The starting design is a 94-residue helical minibinder, modelled against a mostly helical surface of a chemotaxis protein from Sphingomonadales.

Target sequence, possibly one domain of the protein: MSAPAISVASPELGEALAGELERASRLLGELAFELGSDETTLRRHLTGLQSIDHVTQIMLNIATVLRAGEGTDQLAGVTLEDVAGRLRASLN

Starting binder: SQEELLRALKEAARESIEEGLSPEEIKLTLAKVAVKAVMKEPEKKQAQMTALRLIGQAVEEVFPQVGVHDKEYIDDFIIDVFLNLPELVKEAMQ

A model of the two together, with the target as the first chain:
Amino acid sequence: MSAPAISVASPELGEALAGELERASRLLGELAFELGSDETTLRRHLTGLQSIDHVTQIMLNIATVLRAGEGTDQLAGVTLEDVAGRLRASLN
Amino acid sequence: SQEELLRALKEAARESIEEGLSPEEIKLTLAKVAVKAVMKEPEKKQAQMTALRLIGQAVEEVFPQVGVHDKEYIDDFIIDVFLNLPELVKEAMQ
């Protein structure tokens, strides 16, 4: 039984979507880092800042999947095991 | 994977408390684990944010298991790591 595949309408669209996700991830990660450099903000919002980082990693994982070729394990580059698990489950 | 890094950070945190390392030694130990495991680019802001999230998770879970129960102490420990992570990473890379 072949593994399910994640596919977009074209490789060019997949690359464009991945690029947008990477740009959004970078903007959020840099914002979280800058906000966390202020001690008052850090003390009030530690959990929130950590959640923003988690979201940025989810975005990067999706970008990796969008770039993966159909001849490869498309989830091999996913670094968050819960994300990989949810994606594999949805493909069944 | 980040789950493998989290597991390594939890083990390092547990061993550090059980060995009686000082708070400063523990922070450096955790930074060293993060640098080895995640970082082709340890000085990038996004990589440091990920290290901070995982260090925080490991400390919050493990410290109570090994006898450190004071929530304010745990939160202050994590905040100190966050505020000093660039310096800790530079030291860990030496």
């Amino acid at each position: 039984m072949s593994a399910p595949a994640i596919s977009v309408a074209s490789p060019e669209l997949g690359e464009a979507l991945a690029g947008e996700l990477e740009r959004a991830s970078r903007l959020l990660g840099e914002l979280a880092f800058e906000l966390g450099s202020d001690e008052t903000t850090l003390r009030r919002h530690l959990t929130g800042l950590q959640s923003i980082d988690h979201v940025t990693q989810i975005m990067l994982n999706i970008a990796t999947v969008l770039r993966a070729g159909e001849g490869t394990d498309q989830l091999a580059g996913v670094t968050l095991e819960d994300v990989a698990g949810r994606l594999r489950a949805s493909l069944n | 994977s980040q789950e493998e890094l989290l597991r390594a950070l939890k083990e390092a945190a547990r061993e550090s408390i059980e060995e009686g390392l000082s708070p400063e030694e523990i922070k450096l130990t955790l930074a060293k684990v993060a640098v080895k495991a995640v970082m082709k680019e340890p000085e990038k802001k996004q990589a440091q944010m990920t290290a901070l999230r995982l260090i925080g998770q490991a400390v919050e879970e493990v410290f109570p298991q090994v006898g450190v129960h004071d929530k304010e102490y745990i939160d202050d420990f994590i905040i100190d790591v966050f505020l000093n992570l660039p310096e800790l990473v530079k030291e860990a890379m030496q």

The binder sits mainly on its third and fourth helices. From helix 3, M49 rests against target A32, F33, L49 and D53, T50 hydrogen-bonds to target D53 and Q57, and R53 forms a salt bridge with target D53. Helix 4 lays I78, I79, F82 and L83 over the region around target L42 and L46, while the binder's N-terminus meets target T79, L80 and E81. All structures and outcomes here are a model's predictions, plausible but untested by experiment.

Problem 1. What does R7K, in helix 1 of the binder, do to the starting design?

Solution. Computed binding is essentially unchanged. Neither side chain holds a lasting contact with the target, and the positive charge is conserved. The starting design remains the current lead.

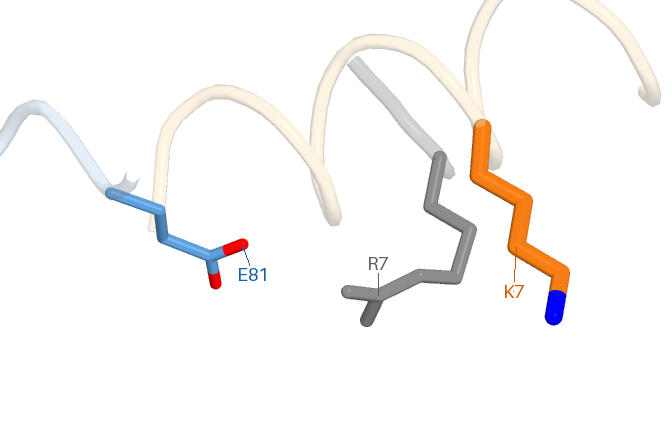
R7K with target E81, showing the old side chain in gray, the new one in orange and the target in blue. Dashes in these pictures mark polar contacts in a single prediction; only those that persist from model to model count as bonds in the text.

Problem 2. How does the binder fare with Q46E and M49Y together in helix 3?

Solution. The pair is predicted to weaken binding greatly and is dropped. Binder Q46 normally hydrogen-bonds to target S25 and T56, and M49 fits beside target A32 and F33, but the variant cannot be placed reliably. A new negative charge near target D53 or a rigid ring replacing flexible methionine could be responsible.

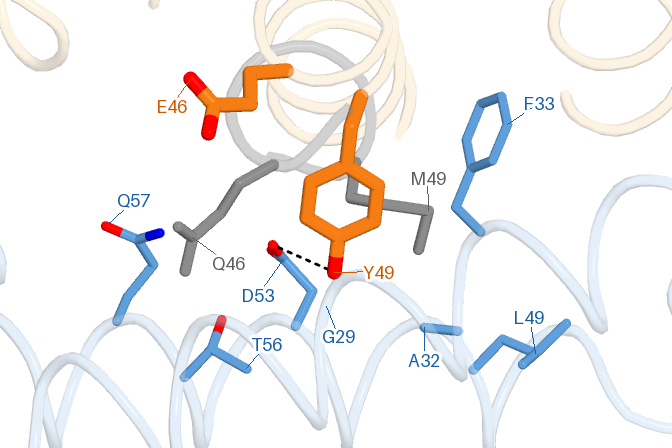
Q46E and M49Y with target A32, F33, L49, D53 and T56.

Problem 3. What follows from E18A in binder helix 1 and Q48R in helix 3?

Solution. Computed binding goes up, and this becomes the current lead. Binder position 18 stays off the interface, while R48 lies against target F33 as glutamine did. Elsewhere, binder L52 gains contact with target L46, and binder K45 loses its salt bridge to target E34. Arginine can suit an aromatic neighbor and alanine favors helices, but neither change can be credited alone.

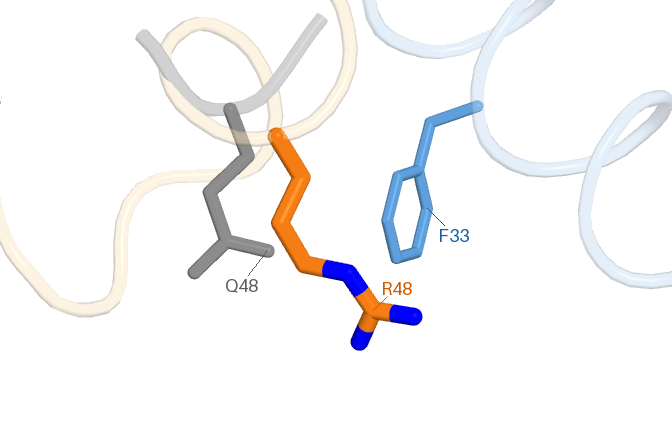
Q48R beside target F33.

Problem 4. Binder helix 4 receives D75V. What happens?

Solution. The predicted effect is strongly negative, so D75 stays. The aspartate lies against target L46, whereas the valine variant finds no dependable binding position. Valine might seem a natural partner for leucine, but its branched side chain is poorly suited to helices and may not fit this spot.

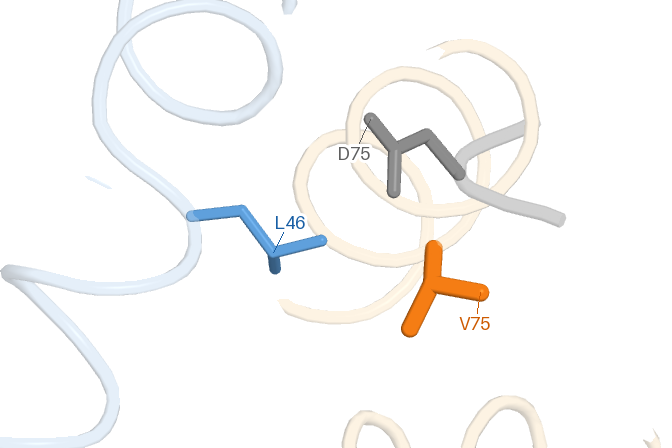
D75V, overlaid on the earlier design's pose, with target L46.

Problem 5. What is the effect of R53E in binder helix 3 with L83V in helix 4?

Solution. Computed binding goes down, and neither change is kept. Binder E53 hydrogen-bonds to target H54, but it replaces the salt bridge to target D53 with two neighboring negative charges. Binder V83 only grazes target L42, where leucine reached both E39 and L42. Repulsion and looser packing may both contribute.

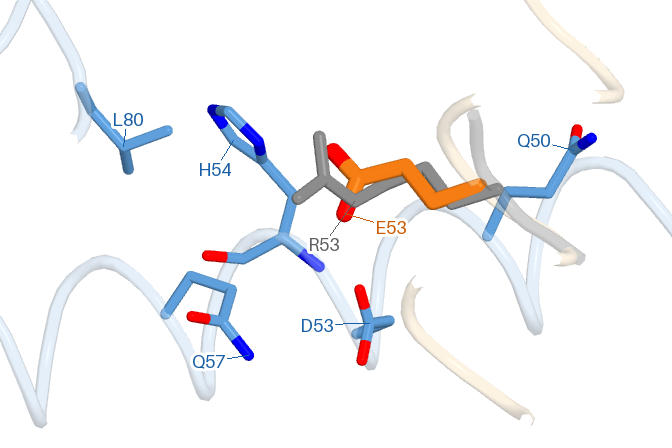
R53E among target Q50, D53, H54 and Q57.

Problem 6. How do A13L in binder helix 1 and L21K in a loop affect the current lead?

Solution. They are predicted to strengthen binding, and both carry forward. Neither position engages the target steadily, before or after. Binder K45 regains its bridge to target E34, and binder F82 loses a contact with target F33. These shifts do not clearly explain the gain, which may arise within the binder's own fold.

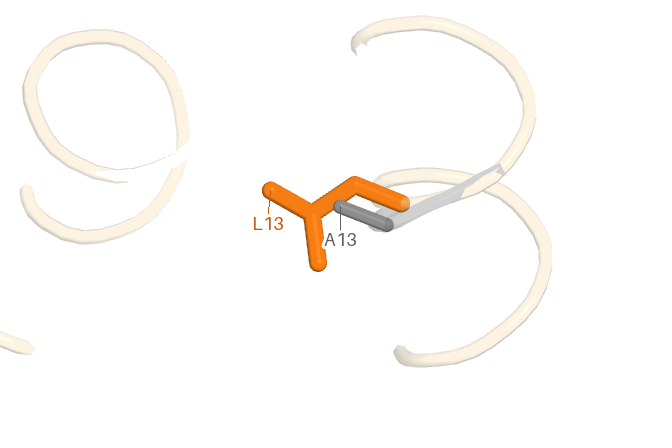
A13L, with no target residue near enough to show.

Problem 7. What does R53N do on its own in binder helix 3?

Solution. Computed binding falls sharply, and arginine is retained. Asparagine still touches target Q50 and hydrogen-bonds to target D53, but the salt bridge and the contact with target H54 disappear. Binder Q2 also lets go of target T79 and L80, and binder M49 of target D53. Arginine's reach and charge probably both matter here.

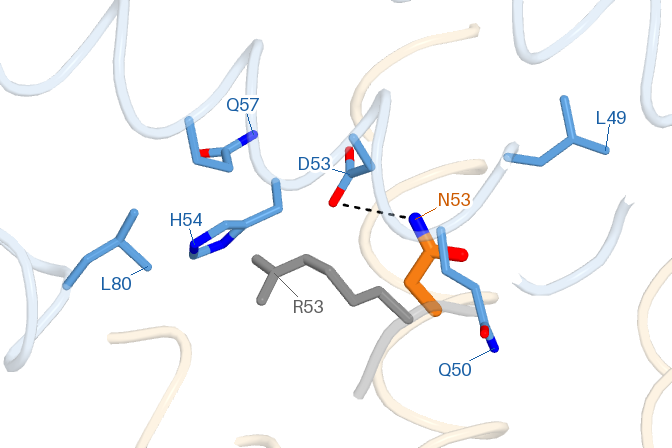
R53N with target Q50, D53, H54 and L80.

Problem 8. Suppose binder helix 3 takes K45L and M49G. What results?

Solution. The predicted effect is large and negative, and the pair is discarded. In the current lead, both residues touch target F33, with K45 also pairing with target E34. No trustworthy arrangement emerges for the variant. Leucine removes a charge, while glycine removes a whole side chain and may loosen the helix, so the cause could lie with either.

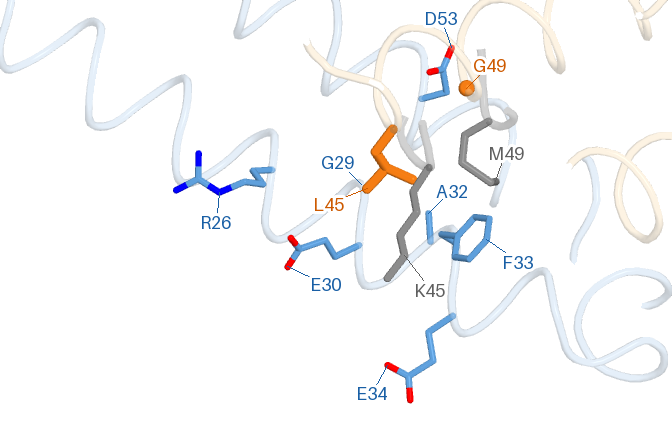
K45L and M49G near target E30, A32, F33, E34 and D53.

Problem 9. How does the binder respond to D80E in helix 4?

Solution. Predicted binding holds about level, and D80 stays. Neither acid makes a persistent target contact in this round. The bridge from binder K45 to target E34 disappears, suggesting that it contributes little.

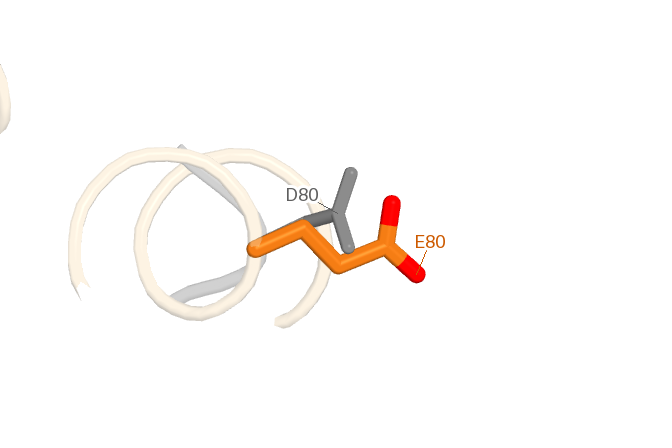
D80E, with no target residue within drawing range.

Problem 10. What comes of combining M49Q and R53E in binder helix 3?

Solution. The combination is predicted to weaken binding severely and is set aside. The current lead uses these positions to reach target A32, F33 and D53, and the variant has no convincing docked position. It does worse than the earlier pair containing R53E, which hints that polar glutamine replaces methionine poorly, although the two designs also differ elsewhere.

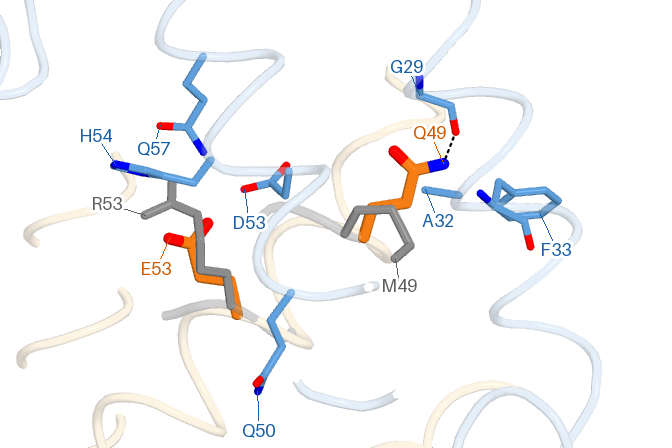
M49Q and R53E with target A32, F33, Q50, D53 and H54.

Problem 11. What do Q46K in binder helix 3 and F82Y in helix 4 do together?

Solution. Computed binding decreases, so the current lead stands. Binder position 46 trades hydrogen bonds with target S25 for a salt bridge to target D53 and a hydrogen bond to target T56. Binder Y82 keeps target L42 but loses G36, perhaps because its hydroxyl needs extra room. Binder L52 gains contacts with target Q50, while binder K45 loses its bridge. A new salt bridge evidently does not guarantee a net gain.

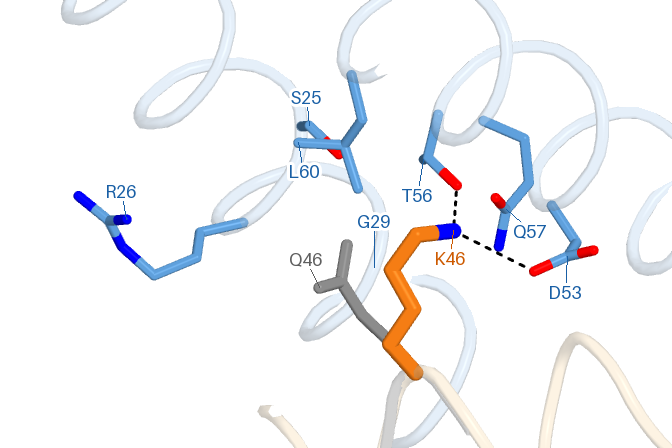
Q46K among target S25, D53, T56 and Q57.

Problem 12. The next round puts Q2N in binder helix 1 and R53T in helix 3. What is the outcome?

Solution. The predicted effect is negative, and both changes are left behind. Binder Q2 bonds to target Q57 and T79 and touches L80, whereas the shorter N2 merely brushes Q57. Binder T53 still meets target Q50 and D53, but lacks the salt bridge and misses H54. Binder L52 also loses target L46. Reduced reach at either changed position is a plausible cause.

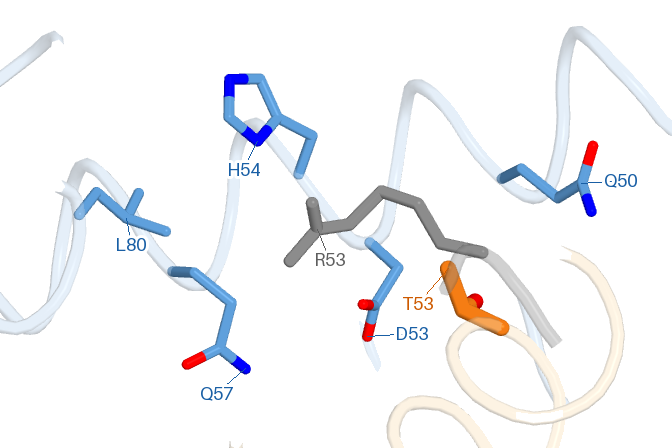
R53T facing target Q50, D53 and H54.

Problem 13. What happens with D76A and L83V, both in binder helix 4?

Solution. They are predicted to weaken binding and are not adopted. Alanine gives up the salt bridge to target R43, and valine again scarcely reaches target L42. A backbone hydrogen bond appears from binder L52 to target Q50. Both rounds containing L83V lose ground, but neither isolates it.

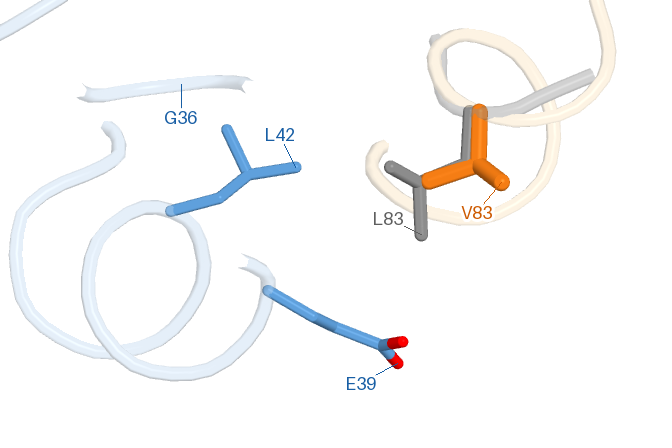
L83V with target G36, E39 and L42.

Problem 14. How does E43D, in a binder loop, affect the design?

Solution. Computed binding rises, making this the current lead. Binder E43 skims target R26, while D43 has no regular partner. Elsewhere, binder D80 gains a salt bridge to target R43, and binder L52 meets target Q50 through packing and a backbone hydrogen bond. Binder Q2 releases target T79 and L80, and binder K45 releases target E34. The shorter side chain may act indirectly, letting the binder settle differently.

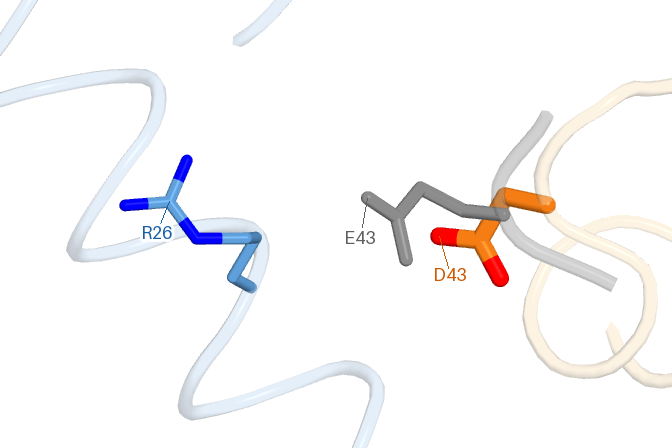
E43D with target R26.

Problem 15. What does the charge reversal E3K do in binder helix 1?

Solution. The predicted effect is neutral, and E3 is kept. Lysine turns a like-charge approach to target E81 into a salt bridge. The contacts do not explain the lack of benefit, though charge pairs near a chain end may be worth little in water.

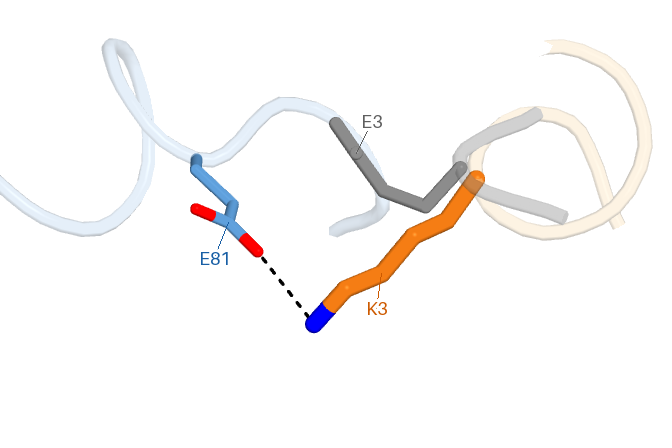
E3K beside target E81.

Problem 16. How does the binder fare with M49Y and R53N in helix 3?

Solution. Computed binding drops steeply, and the current lead is unchanged. The model cannot confidently seat a variant that alters both the methionine against target A32 and F33 and the arginine paired with target D53. R53N is already very costly alone, so tyrosine's share is uncertain.

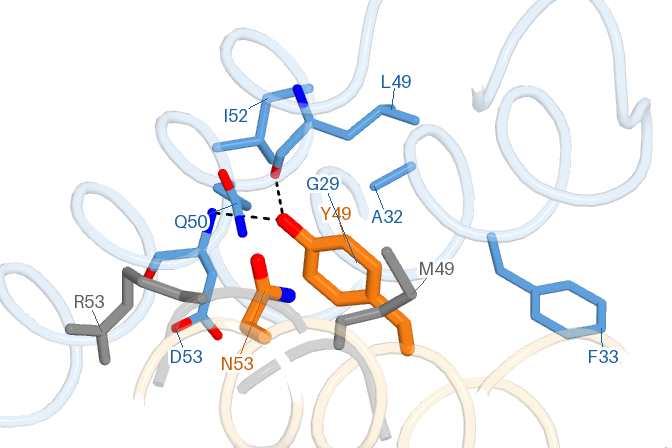
M49Y and R53N with target A32, F33, L49, Q50 and D53.

The best design comes from round 14 and carries A13L, E18A, L21K, E43D and Q48R. It is predicted to bind far better than the start, with a confidently modelled interface.

Final binder: SQEELLRALKEALRESIAEGKSPEEIKLTLAKVAVKAVMKEPDKKQARMTALRLIGQAVEEVFPQVGVHDKEYIDDFIIDVFLNLPELVKEAMQ

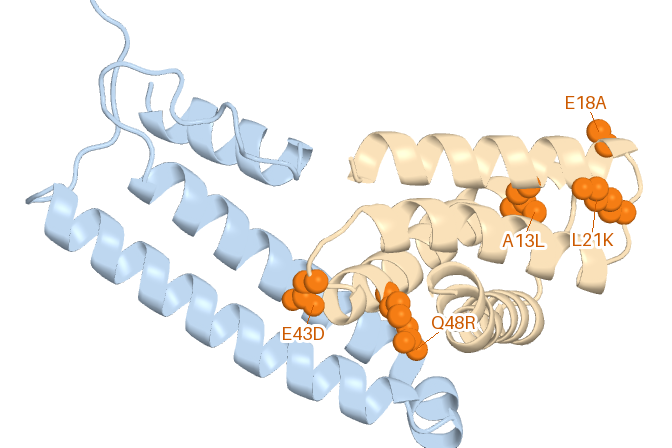
The final complex, with the target pale blue, the binder pale orange and side chains that differ from the start as orange spheres.

The predictions favor a binder that engages this target through helices 3 and 4. Binder position 53 calls for a long, positive side chain: arginine pairs with target D53 while touching Q50 and H54, and nearby binder T50 hydrogen-bonds to target D53 and Q57. Flexible, nonpolar methionine at binder position 49 appears to suit target A32 and F33. Every variant replacing it fares much worse, though always alongside a second change.

On helix 4, the favored design covers target L42 and L46 with hydrophobic I78, I79, F82 and L83, offers acidic D76 and D80 to target R43, and keeps D75 beside target L46. The predictions argue against shortening or reversing the charge of binder R53 and against valine at binder position 75, and less directly against replacing M49 or trimming L83. The predicted gains come from changes at the rim of the interface or away from it, with these central side chains left intact.